The target is homoarginine-6-hydroxylase 2-ODD-C23.2 from Arabidopsis thaliana.

Target sequence: MVIYHRKVVFTYVRAKRFYHFLNIEMVTDFKSLLPVIDISPLLAKCDDFDMAEDAGVVEVVGKLDRACRDVGFFYVIGHGISDDLINKVKEMTHQFFELPYEEKLKIKITPTAGYRGYQRIGVNFTSGKQDMHEAIDCYREFKQGKHGDIGKVLEGPNQWPGNPQEYKDLMEKYIKLCTDLSRNILRGISLALGGSPYEFEGKMLRDPFWVMRIIGYPGVNQENVIGCGAHTDYGLLTLINQDDDKTALQVKNVDGDWIPAIPIPGSFICNIGDMLTILSNGVYQSTLHKVINNSPKYRVCVAFFYETNFEAEVEPLDIFKEKHPRKETSQVAKRVVYGQHLINKVLTTFANLVENS

Starting minibinder: DERVKRLIERAEELLKEAEELIKNGDLEEAIKAAEWLLLEVKYLIFAARMLMEQGDLEAARRLLQLATELINLAQEIVDLALKLNPDSEEAKRLLEEVKKLIDRLEQLLEEIKN

All structures and binding changes described here are computed by a model, not measured.

## Round 1: R10, E13, A47

Binder E13 forms a salt bridge with target K203, while R10 and A47 have no stable partner. What do R10→M, E13→Y and A47→L do?

Prediction: The variant ranks worse than the parent sequence, the best design so far. M10 rests against target K203, but Y13 makes no lasting contact and binder R6 loses its bridge to target E322. The lost charge pairs may outweigh the new packing.

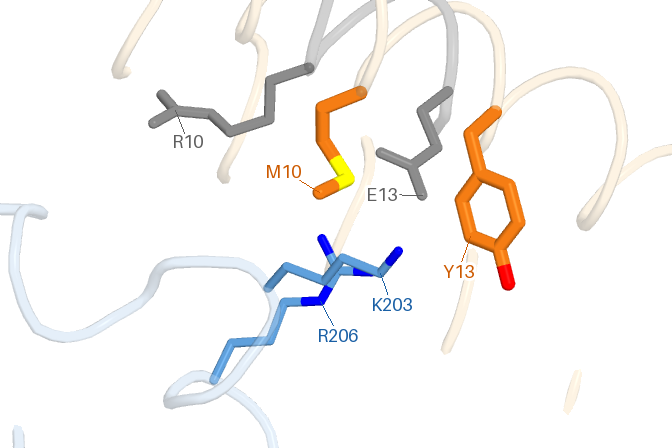
R10→M and E13→Y near target K203 and R206, with old side chains gray, new ones orange and target residues blue. Dashes in these pictures mark polar contacts in a single prediction; the discussion ignores those that don't recur across predictions.

## Round 2: R10, A47

What if only the two unengaged positions change, through R10→F and A47→L?

Prediction: This scores slightly below the parent sequence. F10 lies against target K203 and R206, and L47 finds no partner. Binder R6 again loses target E322, a possible cost.

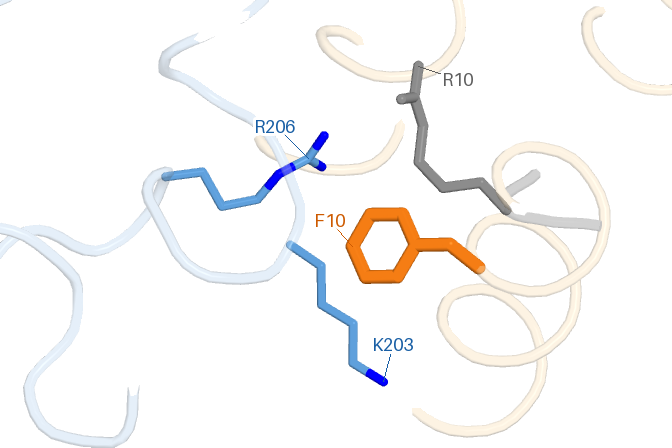
R10→F beside target K203 and R206.

## Round 3: R10, A30, A47

How do R10→L, A30→L and A47→L fare, all at positions without persistent target contact?

Prediction: They rank slightly worse. Only L10 reaches the target, at K203. That may not repay binder R6 losing target E322 and binder Y43 losing its packing against target E199.

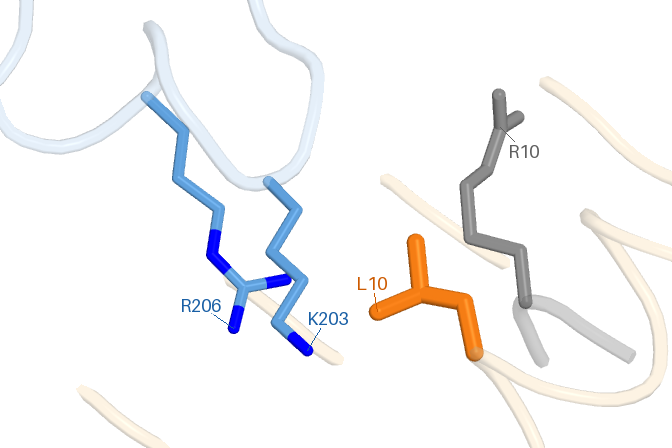
R10→L beside target K203 and R206.

## Round 4: R10, E40

Neither R10 nor E40 consistently touches the target. What follows from R10→F and E40→M?

Prediction: The pair scores far below the parent sequence. The binder cannot be placed reliably, so contacts offer no explanation.

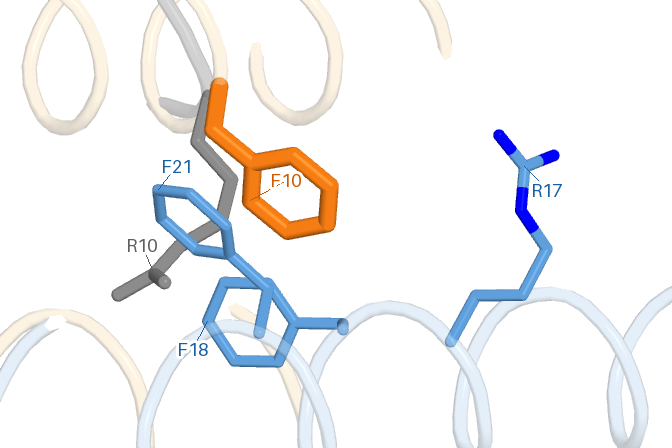
R10→F near target R17, F18 and F21, with the old binder overlaid on the new pose.

## Round 5: R10, E17, A47

Binder E17 bridges to target K203 and R206, while R10 and A47 remain free. What about R10→I, E17→Y and A47→L?

Prediction: These swaps rank slightly better and are carried forward. I10 only grazes target R206, neither Y17 nor L47 holds a contact, and binder R6 loses target E322. The contacts do not explain the gain.

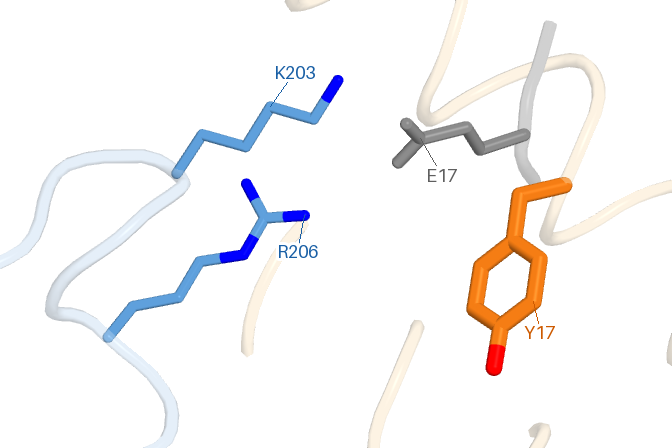
E17→Y near target K203 and R206.

## Round 6: R49

Binder R49 bridges to target D50 and E53 and hydrogen-bonds to the backbone of target F49. What does R49→I do?

Prediction: The variant is predicted to bind more weakly. I49 has no stable partner, although binder I45 gains packing against target F49. This acidic patch probably favors a long, positive side chain.

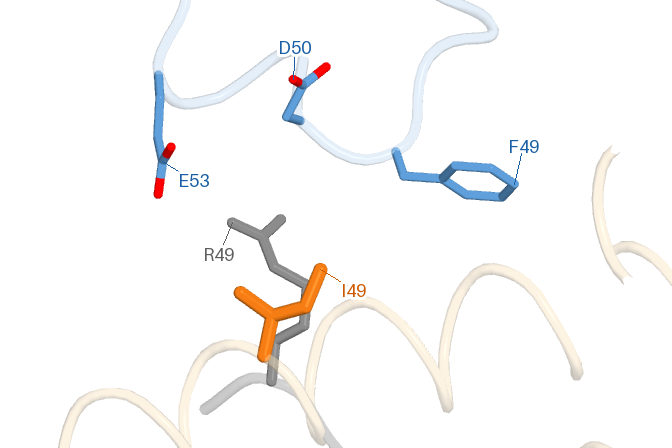
R49→I beside target F49, D50 and E53.

## Round 7: I10, E13, Y17

Binder I10 brushes target R206, E13 pairs with target K203, and Y17 is free. How do I10→L, E13→D and Y17→W compare?

Prediction: They score slightly below the parent sequence. L10 packs against target K203, D13 scarcely reaches it, and W17 stays free. Aspartate may be too short to keep the bridge.

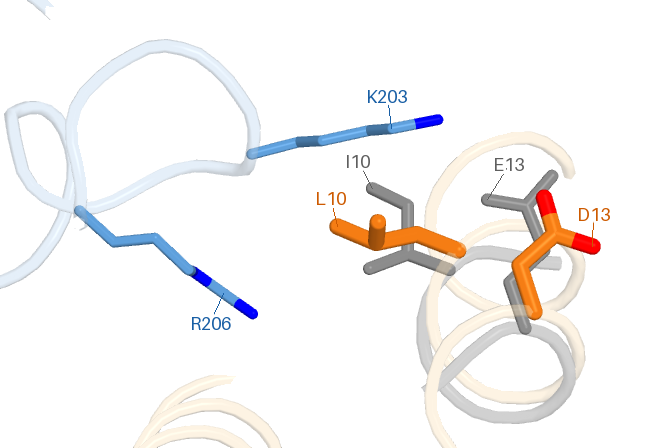
I10→L and E13→D near target K203 and R206.

## Round 8: E40, L47

Binder E40 now bridges to target R206, while L47 has no partner. What happens with E40→D and L47→Y?

Prediction: The design ranks far better and becomes the parent sequence. D40 keeps the bridge, while Y47 packs against target S196 and hydrogen-bonds to target E199. Tyrosine's reach and hydroxyl plausibly help, though neither swap is tested alone.

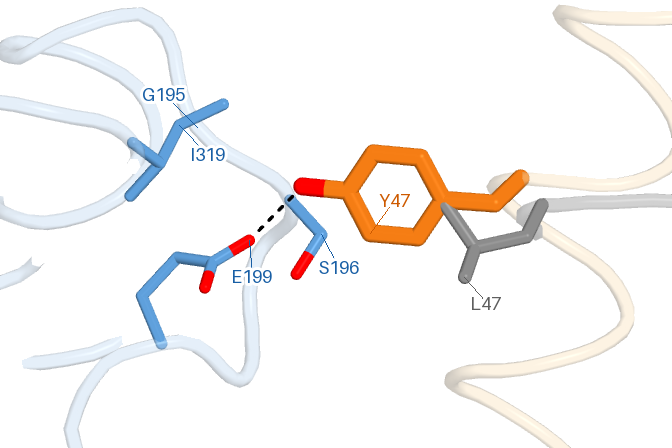
L47→Y among target G195, S196, E199 and I319.

## Round 9: K42, F46, Y47, R104

Binder K42 touches target Y198, F46 covers target S196 and P197, Y47 meets target S196 and E199, and R104 engages target F49 and D50. What comes of K42→Y, F46→Y, Y47→I and R104→A?

Prediction: The set is predicted to be strongly deleterious. The binder adopts a different pose, against a largely hydrophobic surface including target L33, Y75 and I264. Replacing several anchors together probably undermines the original fit.

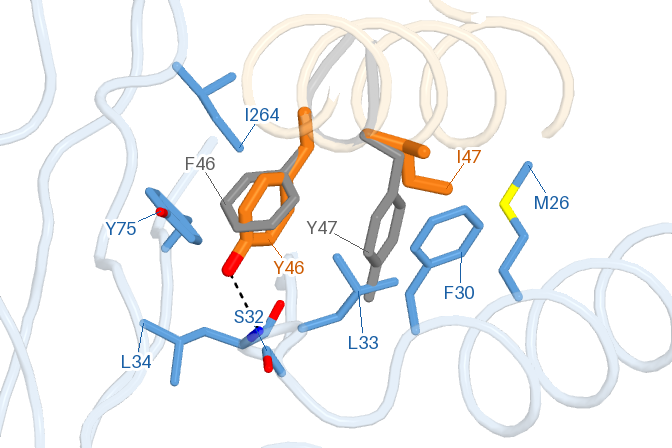
F46→Y and Y47→I near target F30, L33, Y75 and I264, with the old binder overlaid on the new pose.

## Round 10: W36, K42, R49, L101

Binder W36 lies against target R206 and D207, K42 against target Y198 and L101 against target F49, while R49 pairs with target D50 and E53. What do W36→Q, K42→I, R49→H and L101→D do?

Prediction: They rank far worse. The pose shifts, with I42 meeting target D47 and Y198, and H49 meeting target F49. Q36 only skims its old partners and D101 disengages. Lost aromatic packing and salt bridges are likely contributors.

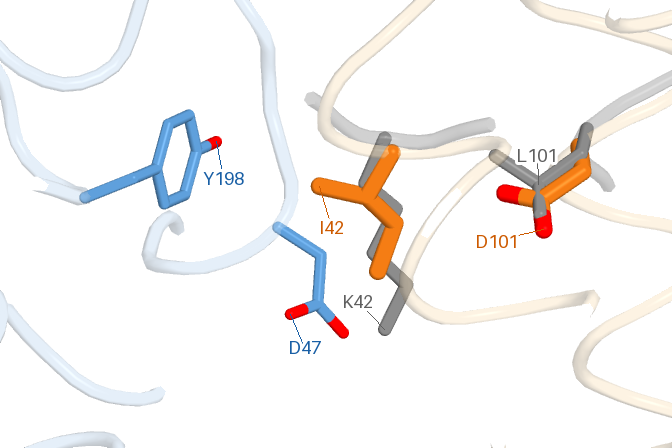
K42→I and L101→D with target D47 and Y198, the old binder overlaid on the new pose.

## Round 11: I10, Y17, A30, D40, Y47

Binder D40 pairs with target R206 and Y47 meets target S196 and E199, while I10, Y17 and A30 are unengaged. How do I10→A, Y17→E, A30→L, D40→E and Y47→E fare?

Prediction: The combination scores slightly above the parent sequence and replaces it. E17 bridges to target R206, while A10, L30 and E40 are free. Binder E29 gains a bridge to target K143, and W36 a hydrogen bond to the backbone of target R206. Such gains may offset placing E47 near the like charge of target E199.

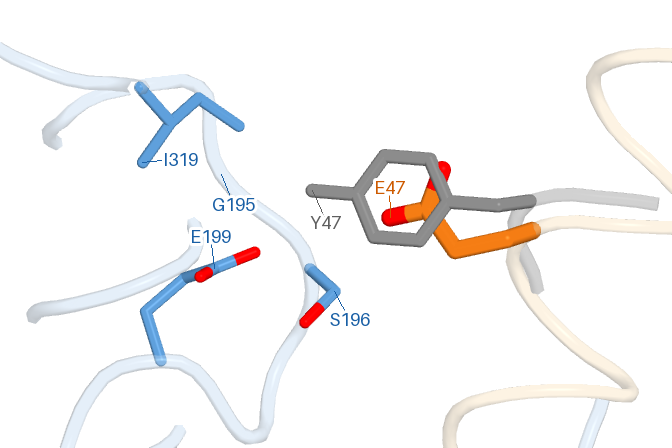
Y47→E among target G195, S196, E199 and I319.

## Round 12: A10, L30, E47

Binder E47 sits near target E199, and A10 and L30 lack partners. What is the effect of A10→L, L30→A and E47→L?

Prediction: The variant is predicted to bind far more weakly. L10 meets target K203, while A30 and L47 are free. Bridges from binder R6 to target E322 and binder E17 to target R206 disappear, perhaps because leucine at position 10 disturbs how the first helix sits.

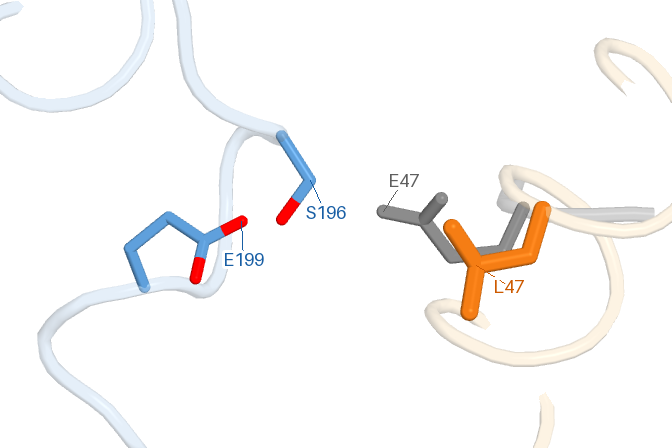
E47→L beside target S196 and E199.

## Round 13: L39, L101

Binder L39 rests on target Y198 and E201, and L101 on target F49. What about L39→I and L101→A?

Prediction: The pair is predicted to be beneficial and enters the parent sequence. Both positions keep their partners, while binder K42 gains packing against target F49 and a hydrogen bond to the backbone of target D47. The altered shapes may let the binder settle closer to that loop.

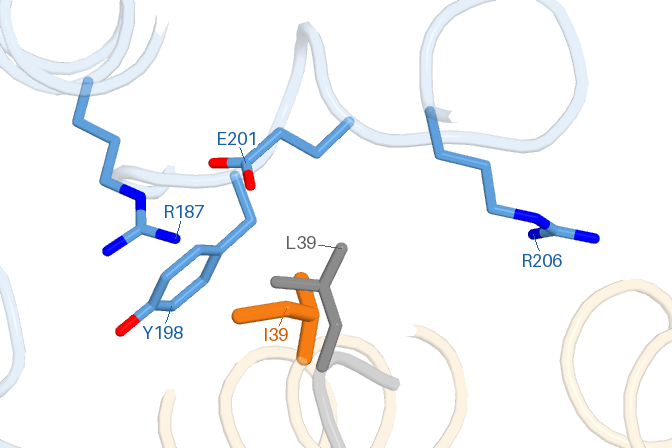
L39→I among target R187, Y198, E201 and R206.

## Round 14: E35, E40, E47

Binder E35 is free, E40 grazes target R206, and E47 neighbors target E199. How do E35→D, E40→D and E47→Y rank?

Prediction: They rank worse. D40 and Y47 recover their round 8 contacts, and D35 brushes target R183. However, binder R6 loses packing on target D318 and its bridge to target E322, and binder R3 switches from target E199 to E322. The local gains may come at the first helix's expense.

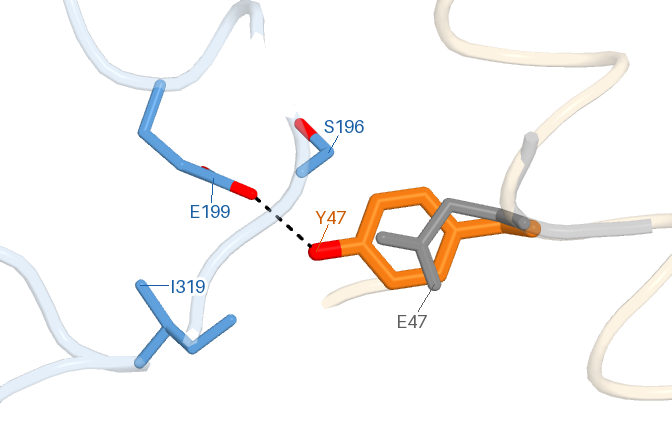
E47→Y near target S196, E199 and I319.

## Round 15: I39, E47

With binder I39 on target Y198 and E201, and E47 near target E199, what do I39→L and E47→Y do?

Prediction: The result scores slightly below the parent sequence. L39 keeps the same partners and Y47 engages target S196 and E199. Binder L14 and E17 both lose their hold on target R206, which may account for the dip.

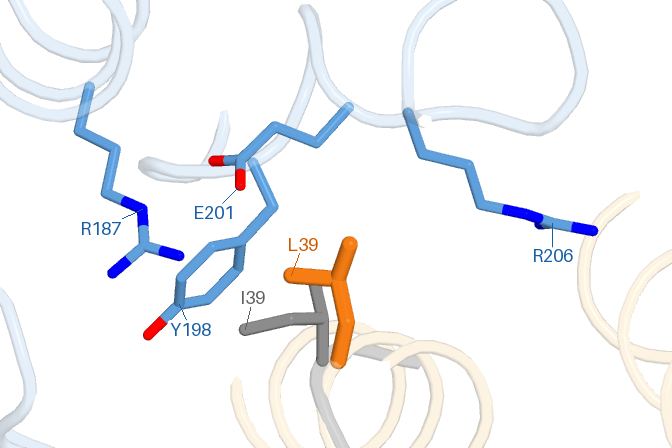
I39→L among target R187, Y198, E201 and R206.

## Round 16: L14

Binder L14 leans on target R206. What does L14→T change?

Prediction: The swap is predicted to be neutral and is not kept. T14 retains the packing and adds a hydrogen bond to target R206, possibly balanced by contacts lost at binder R3 and R6.

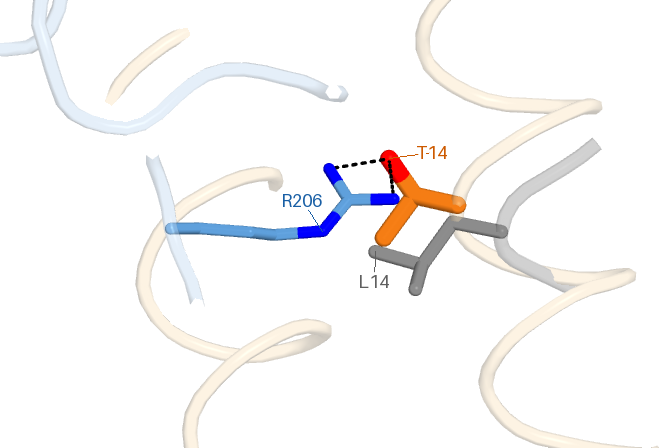
L14→T beside target R206.

## Round 17: A10, I45

Binder A10 is free, and I45 touches target F49. What follows from A10→R and I45→F?

Prediction: The variant ranks about the same, so the parent sequence stays. R10 hydrogen-bonds to the backbone of target Y198 and E201. F45 still meets target F49, but binder A101 no longer does, so gains and losses may cancel.

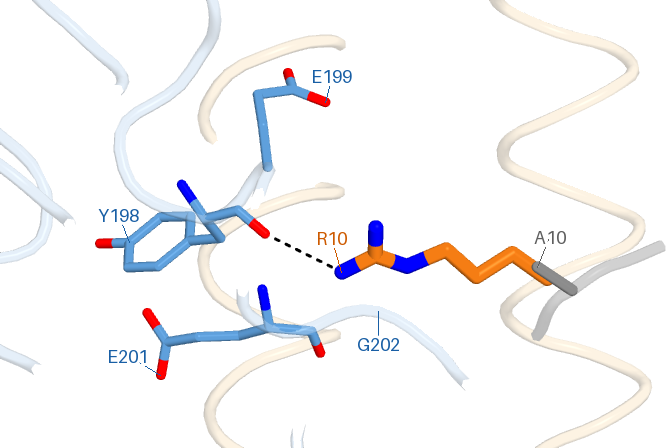
A10→R near target Y198, E199, E201 and G202.

## What this target wants

The best design comes from round 13: DERVKRLIEAAEELLKEAEELIKNGDLEELIKAAEWLLIEVKYLIFEARMLMEQGDLEAARRLLQLATELINLAQEIVDLALKLNPDSEEAKRLLEEVKKAIDRLEQLLEEIKN

It carries R10→A, A30→L, L39→I, A47→E and L101→A, ranks far better than the start, and has a confidently predicted interface.

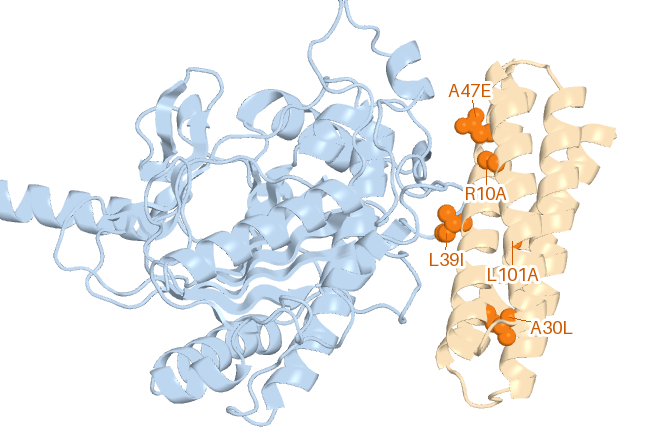
The final complex, with the target pale blue, the binder pale orange and side chains that differ from the start as orange spheres.

The predictions favor aromatic and aliphatic side chains along the binder's second helix: W36 against target R206 and D207, and I39, Y43 and F46 across target S196 to E201. Binder K42, I45, A101 and R104 gather around target F49, where alanine suffices at position 101.

Complementary charges surround this core. Binder R49, facing target D50 and E53, has the clearest support from a single swap. The favored design also pairs acidic E13, E17 and E29 with target K203, R206 and K143, respectively, and basic R6 with target D318 and E322. The higher-ranking designs have glutamate or tyrosine at position 47, though that choice is never isolated.

The predictions argue against removing the charge at binder position 49 or replacing several core residues together. Bulky hydrophobic residues at position 10 also deserve caution: every variant that packs one against target K203 ranks below its parent sequence, although always alongside other swaps.